The target is small ribosomal subunit protein uS9: MKEVIDTVGRRKTSVARVFMSPGKGKIVVNKLPVEEYFKDEFKRSQALKPLAVAEKQNDFDITINVKGGGLTGQSGAVSLAIARALVEFDESIRAALRPDRLLTRDPRMVERKKYGKKKARKSFQFSKR

The starting binder is a nanobody: QVQLVETGGGLVQAGGSLRLSCATSGFTYRYYVEGWYRQAPGKERELVASIFFDGDIKYADSVKGRFTISRDNAKNTISLEMNSLKPDDTAVYYCNIRDILRPGDNNWGQGTQVTVSS

Co-folded model of the target and the binder:
């Protein structure tokens, strides 16, 4: 019964999955401290922006898995995933986050292919391509 | 030490205008957000408007179109121009600055009262 909030954010080809739980502000991205993963302070500031806006910078520990695209797209995907986690935690936060589009980049970028292969793949090699 | 001083509050009739200013000093953050928040009696403090170091601006839905936040980097001041004021805008208004990269002490001014009478 752990209170872990699990959200996804997408930006361009980047996808970030956030696991947020009560804590003291520890943030890990792909098993690295956030300042080691996003070494560029500007990109890190963009990724963490929702926490500053919502005044929740010290309230949670956040584990983030991100993939795809470059670090600029990934920082945006992380930002969106965190913003969604904050709203799931407390719906009243939505108002603070809405004007900056921290909540609007999402599944509209979902490709058909996420279930378009009726296939789950079998054990043999997927066709050459 | 970060210091924030709000000025410009007062009493105004509905439909009127006020301009709040906040002088900031003593901060060294490169990646920051500054904002105006307000708190009416018995309510929680809410974001009114924010401005980021790179100029990105956000407004609460309740004030969008009526309020304008701006920053004068040369004077280290942020301002909130409030037009078409409503009684529901009555609150203590606080300015705030925070470091996006290193959460730490929140830095709040002492607040300035805005009262909108009907």
């Amino acid at each position: 019964m752990k209170e872990v909030i699990d959200t996804v954010g997408r930006r361009k080809t980047s996808v970030a999955r956030v696991f947020m739980s009560p804590g003291k502000g520890k943030i890990v991205v792909n098993k690295l401290p956030v300042e080691e993963y996003f070494k560029d302070e500007f990109k890190r500031s963009q990724a963490l922006k929702p926490l500053a806006v919502a005044e929740k910078q010290n309230d949670f520990d956040i584990t983030i898995n991100v993939k795809g695209g470059g670090l600029t797209g990934q920082s945006g995907a992380v930002s969106l995933a965190i913003a969604r986690a904050l709203v799931e935690f407390d719906e009243s936060i939505r108002a603070a986050l809405r004007p900056d589009r921290l909540l609007t980049r999402d599944p509209r970028m979902v490709e058909r292919k996420k279930y378009g292969k009726k296939k789950a793949r079998k054990s043999f090699q997927f066709s050459k391509r | 030490q970060v210091q924030l001083v709000e000025t410009g509050g007062g009493l105004v009739q509905a439909g009127g205008s006020l301009r709040l200013s906040c002088a900031t000093s003593g901060f060294t953050y490169r990646y920051y957000v500054e904002g105006w928040y307000r708190q009416a009696p018995g309510k929680e403090r809410e974001l009114v408007a924010s401005i980021f170091f790179d100029g990105d601006i956000k407004y609460a839905d309740s004030v969008k179109g009526r309020f304008t936040i701006s920053r004068d980097n040369a004077k280290n001041t942020i301002s909130l121009e409030m037009n078409s004021l409503k009684p529901d805008d009555t609150a203590v208004y606080y300015c705030n600055i925070r470091d996006i990269l290193r959460p730490g002490d929140n830095n709040w001014g002492q607040g300035t009262q805005v009262t909108v009478s009907s």

The site spans target residues E41 to N58, mostly helical, and a second stretch around R101 to R108, with charged and nonpolar side chains intermixed. Numbering is sequential along each chain, with no antibody scheme applied. All structures and binding effects here are computed rather than measured.

The first variant carries I100V in CDR3. The isoleucine's partners are unknown, because the starting design cannot be placed reliably on the target. The variant is expected to be a stronger binder and becomes the reference, the design on which further mutations are made. V100 rests against target S45 and A52, with a backbone hydrogen bond to Q57, so the shorter side chain may fit more easily against the helix.

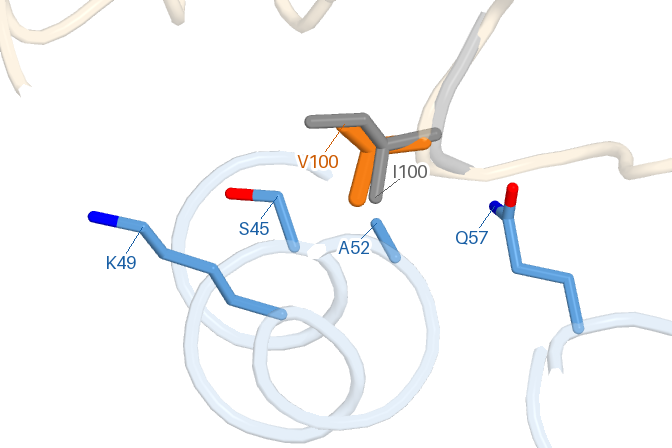
I100V near target S45, K49, A52 and Q57, with the old binder overlaid on the new pose (old side chain gray, new orange, target residues blue). Here and below, any dashes link polar atoms that lie close in one sampled model; the discussion ignores those that don't recur across predictions.

In CDR2, D54Y replaces an aspartate that forms a salt bridge with target K49 and touches P107. The predicted effect is strongly negative. No dependable pose remains, plausibly because tyrosine removes the charge and adds considerable bulk.

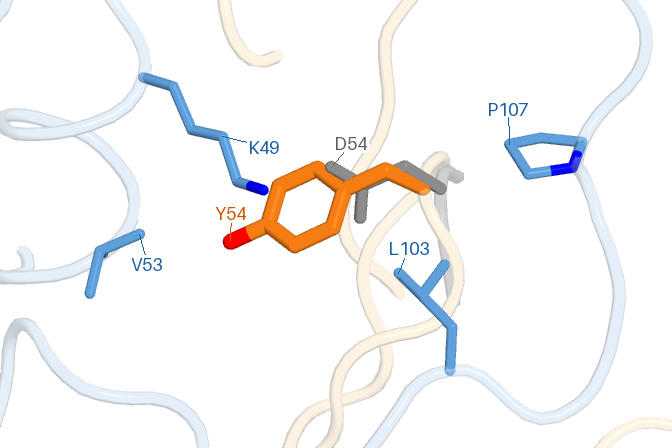
D54Y overlaid on the earlier pose, with target K49, V53, L103 and P107.

Next door, F53W enlarges a ring that lies against target S45. This is predicted to stabilize the complex and is kept. The pose shifts, and W53 reaches target K49 as well as S45, suggesting that the broader indole covers more of the helix face.

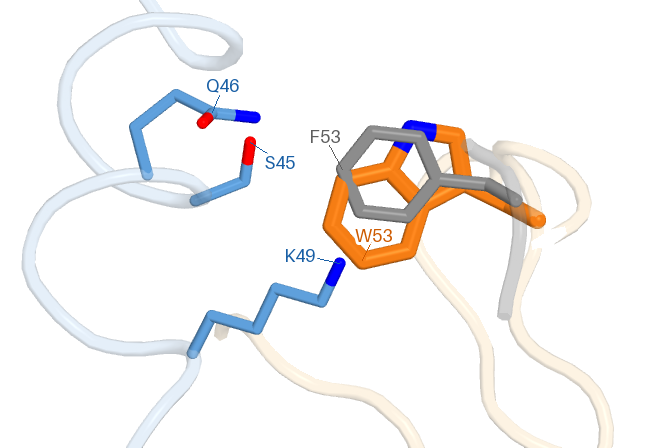
F53W beside target S45, Q46 and K49.

L101Q puts an amide in CDR3 where leucine contacts target E41, R44 and S45. It comes out behind in the prediction, so leucine stays. Glutamine still touches S45 and hydrogen-bonds to R44, but the E41 contact goes, as does that between binder P103 and target N58. Nonpolar packing along these charged side chains seems worth more than the new bond.

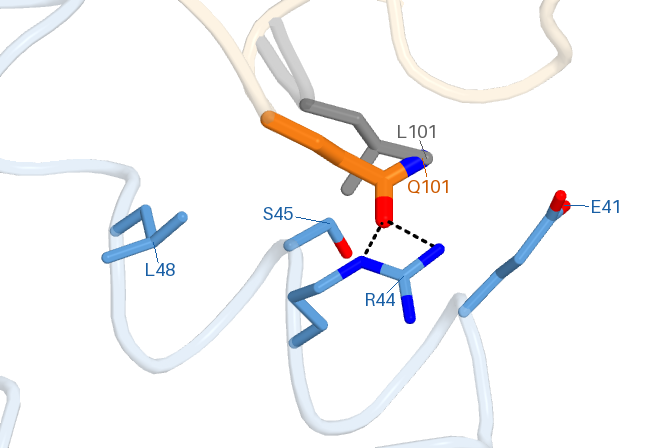
L101Q with target E41, R44, S45 and L48.

F52M exchanges the CDR2 ring that covers target K49, A52 and V53 for a flexible chain. The variant is expected to be a much weaker binder and is dropped. Its placement becomes uncertain, which suggests that this patch needs the ring's shape as well as its hydrophobicity.

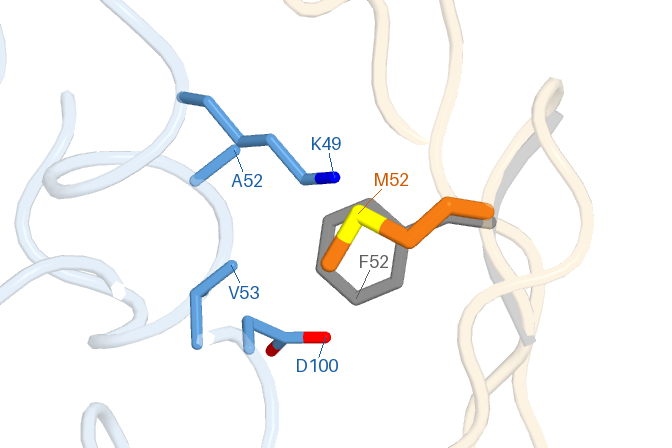
F52M with target K49, A52, V53 and D100.

In CDR1, R30V removes an arginine with no consistent target partner. The predicted effect is positive, and the mutation joins the reference. Valine has no steady partner either, but the pose moves: binder Y31 gains packing on target P107 and a hydrogen bond to R108, and framework L47 meets target E55, while binder V100 leaves target A52. The benefit is presumably indirect.

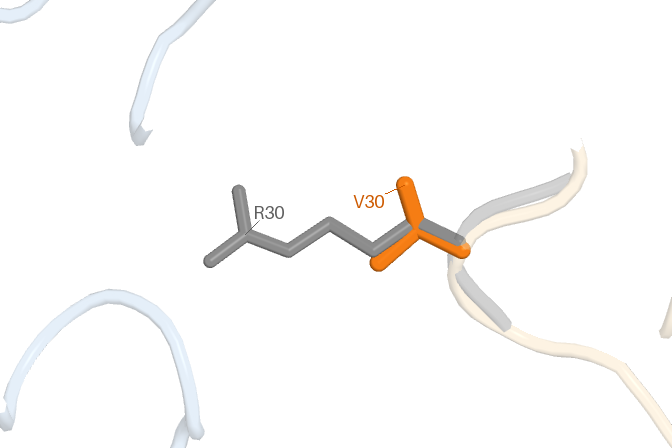
R30V, with the old binder overlaid on the new pose and no target residue near enough to draw.

D56N neutralizes a CDR2 aspartate that forms salt bridges with target K49 and R101. It is predicted to destabilize the complex greatly and is not kept. Asparagine hydrogen-bonds to target D100 in a shifted pose, where binder Y31 loses target P107 and R108, and binder F52 loses K49. New salt bridges from binder K58 and R98 to target D100 and E55, respectively, apparently cannot compensate.

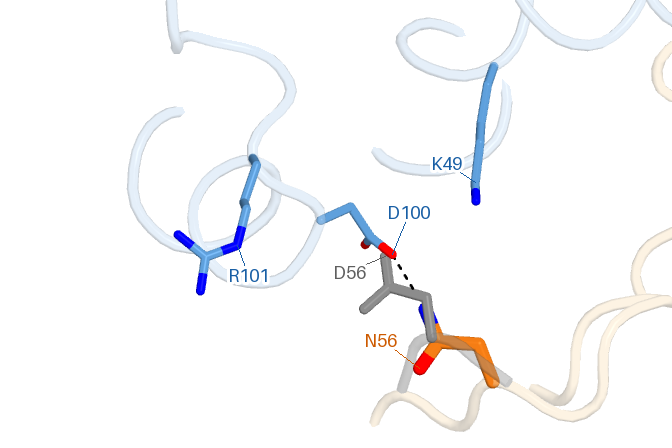
D56N among target K49, D100 and R101.

Y31F takes the hydroxyl off a CDR1 tyrosine that nestles against target E41, F42, S45 and P107 and hydrogen-bonds to D106 and R108. The variant falls far behind in the prediction, and tyrosine is retained. No reliable pose survives even though the ring remains, so the hydroxyl's bonds probably anchor this loop.

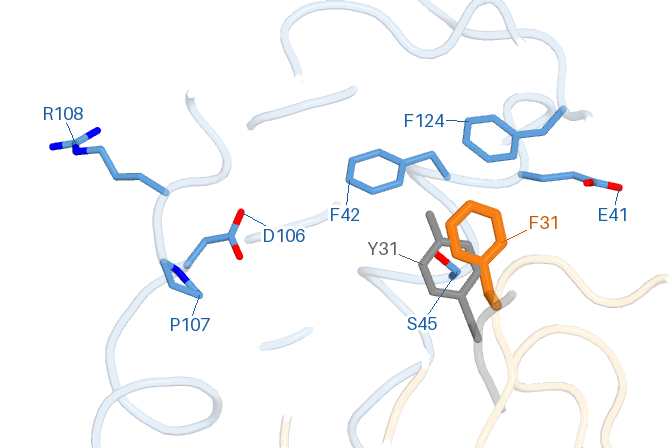
Y31F with target E41, F42, S45, D106, P107, R108 and F124.

D99H alters a CDR3 residue whose contact is a backbone hydrogen bond to target Q57. A much weaker binder is expected, leaving the reference unchanged. That bond persists, and binder Y31 and W53 gain hydrogen bonds to the target's F42 backbone and S45, respectively. However, the Y31 and L47 contacts that arrived with R30V disappear. Those distant losses may matter, since the local contacts do not explain the result.

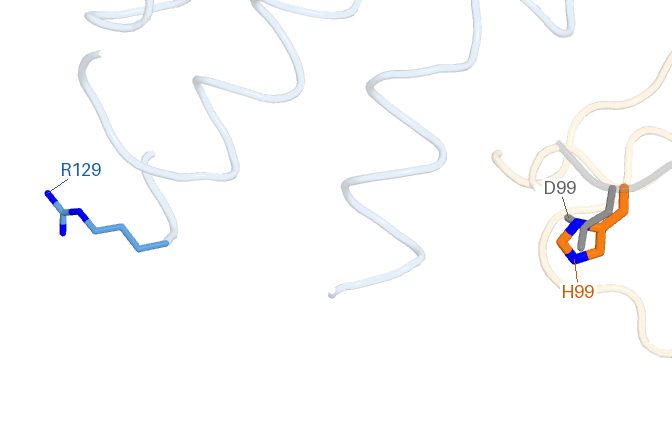
D99H with target R129.

G26D introduces an acid at a CDR1 glycine that makes no lasting contact with the target. It comes out ahead in the prediction and is carried forward. D26 does not engage the target either. Binder V30 now touches target R108, binder V100 trades target S45 for A52, and binder D99 loses its bond to target Q57. A change in loop conformation could be responsible, but the contacts leave the cause unclear.

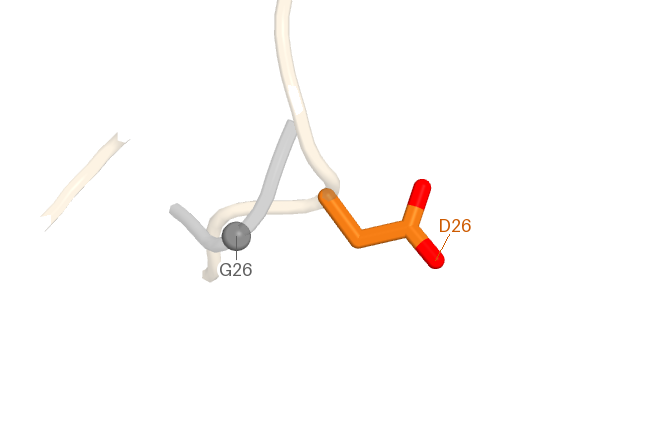
G26D, with the old binder overlaid on the new pose and no target residue within drawing range.

W53F restores phenylalanine where tryptophan now spans target S45, K49 and P107. The predicted effect is negative, so tryptophan stays. In a shifted pose the smaller ring keeps only P107, although binder R98 and V100 pick up target Q57 and S45, respectively. Both directions of this swap point to the value of the larger aromatic surface.

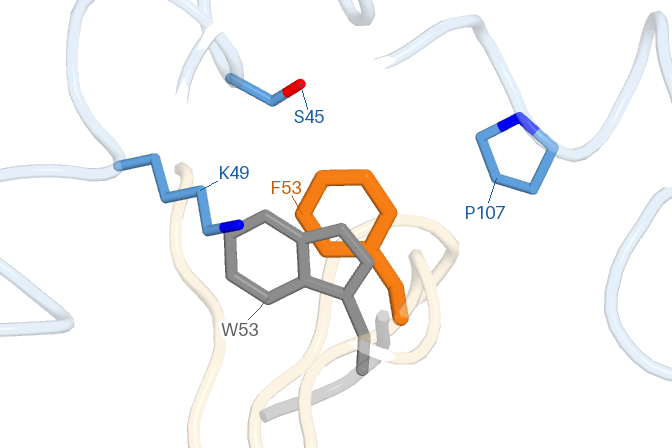
W53F beside target S45, K49 and P107.

F52H places a smaller, polar ring where phenylalanine sits on target K49, A52 and V53. This is predicted to destabilize the complex severely and is discarded. As with methionine, no convincing pose emerges, so the patch probably favors a side chain that is both aromatic and nonpolar.

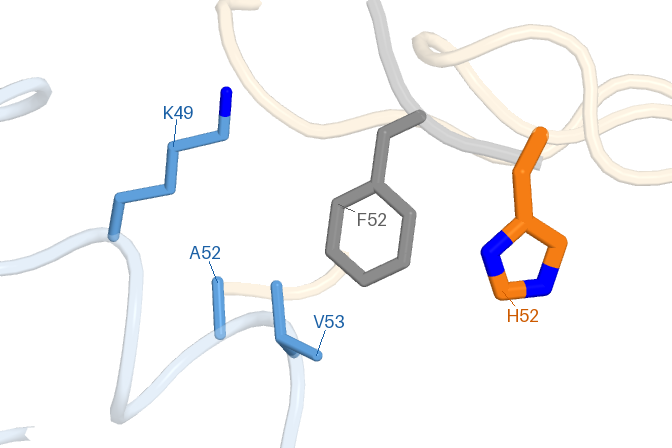
F52H with target K49, A52 and V53.

In CDR3, R98S shortens an arginine that hydrogen-bonds to the backbone of target A52. The variant is expected to be a far weaker binder, and arginine remains. The nanobody can no longer be placed with confidence, perhaps because serine cannot reach across to that backbone.

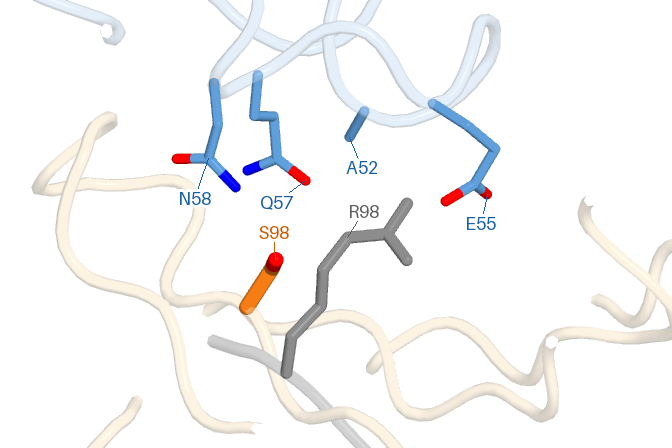
R98S with target A52, E55, Q57 and N58.

D54E lengthens the acid that pairs with target K49 and now also touches and hydrogen-bonds to T104. It comes out far behind in the prediction and is set aside. The salt bridge survives, but the pose shifts and T104 is lost, along with contacts from binder V30 to target R108 and from binder Y31 to target D106 and P107. Together with D54Y, this suggests that the position needs aspartate's short reach, and that charge alone is insufficient.

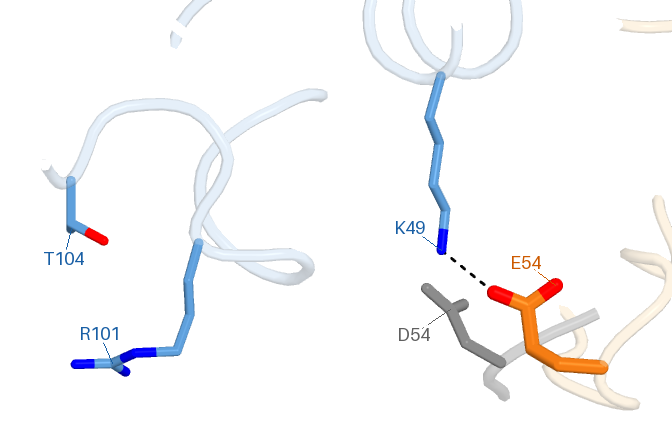
D54E near target K49, R101 and T104.

D56N is tried again, now alongside G26D, with the aspartate still bridging target K49 and R101. The predicted effect is again strongly negative, and the reference stands. Asparagine only grazes target D100, and in the altered pose binder W53 loses target S45 while binder R98 gains a bond to target Q57. The same outcome in both backgrounds argues that the negative charge matters.

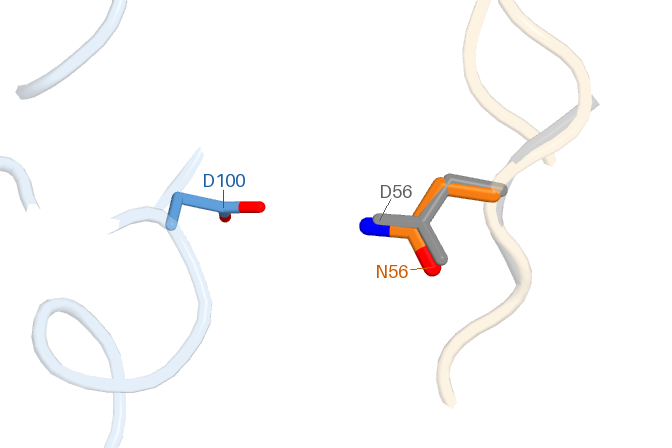
D56N near target D100, with the old binder overlaid on the new pose.

The best design overall is G26D/R30V/F53W/I100V: QVQLVETGGGLVQAGGSLRLSCATSDFTYVYYVEGWYRQAPGKERELVASIFWDGDIKYADSVKGRFTISRDNAKNTISLEMNSLKPDDTAVYYCNIRDVLRPGDNNWGQGTQVTVSS

It has a confidently modelled interface and is expected to be a much stronger binder than the starting nanobody.

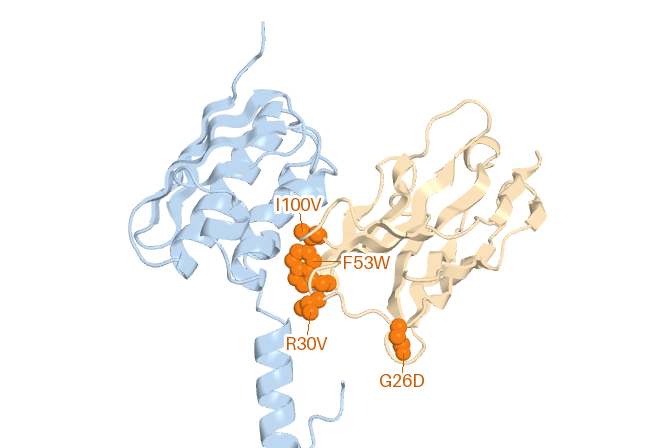
The final complex, with the target pale blue, the binder pale orange and the side chains that differ from the start as orange spheres.

Against this target, the predictions favor a CDR2 that surrounds target K49: a nonpolar phenylalanine at 52, a broad tryptophan at 53, and aspartates at 54 and 56 that also reach target T104 and R101, respectively. In CDR1 they favor tyrosine at 31, bonded to target D106 and R108, with V30 and D26 probably helping indirectly. CDR3 does best with a long arginine at 98, aspartate at 99, a compact valine at 100 and a hydrophobic leucine at 101. Framework Y37 and L47 meet target E55, though neither is varied here.

The changes to avoid are neutralizing binder D56, enlarging D54, shrinking W53 or R98, putting histidine at 99, and making the packing residues at 52 and 101 more polar or flexible. Even conservative swaps deserve caution, since one missing hydroxyl at 31 or one extra methylene at 54 carries a large predicted cost.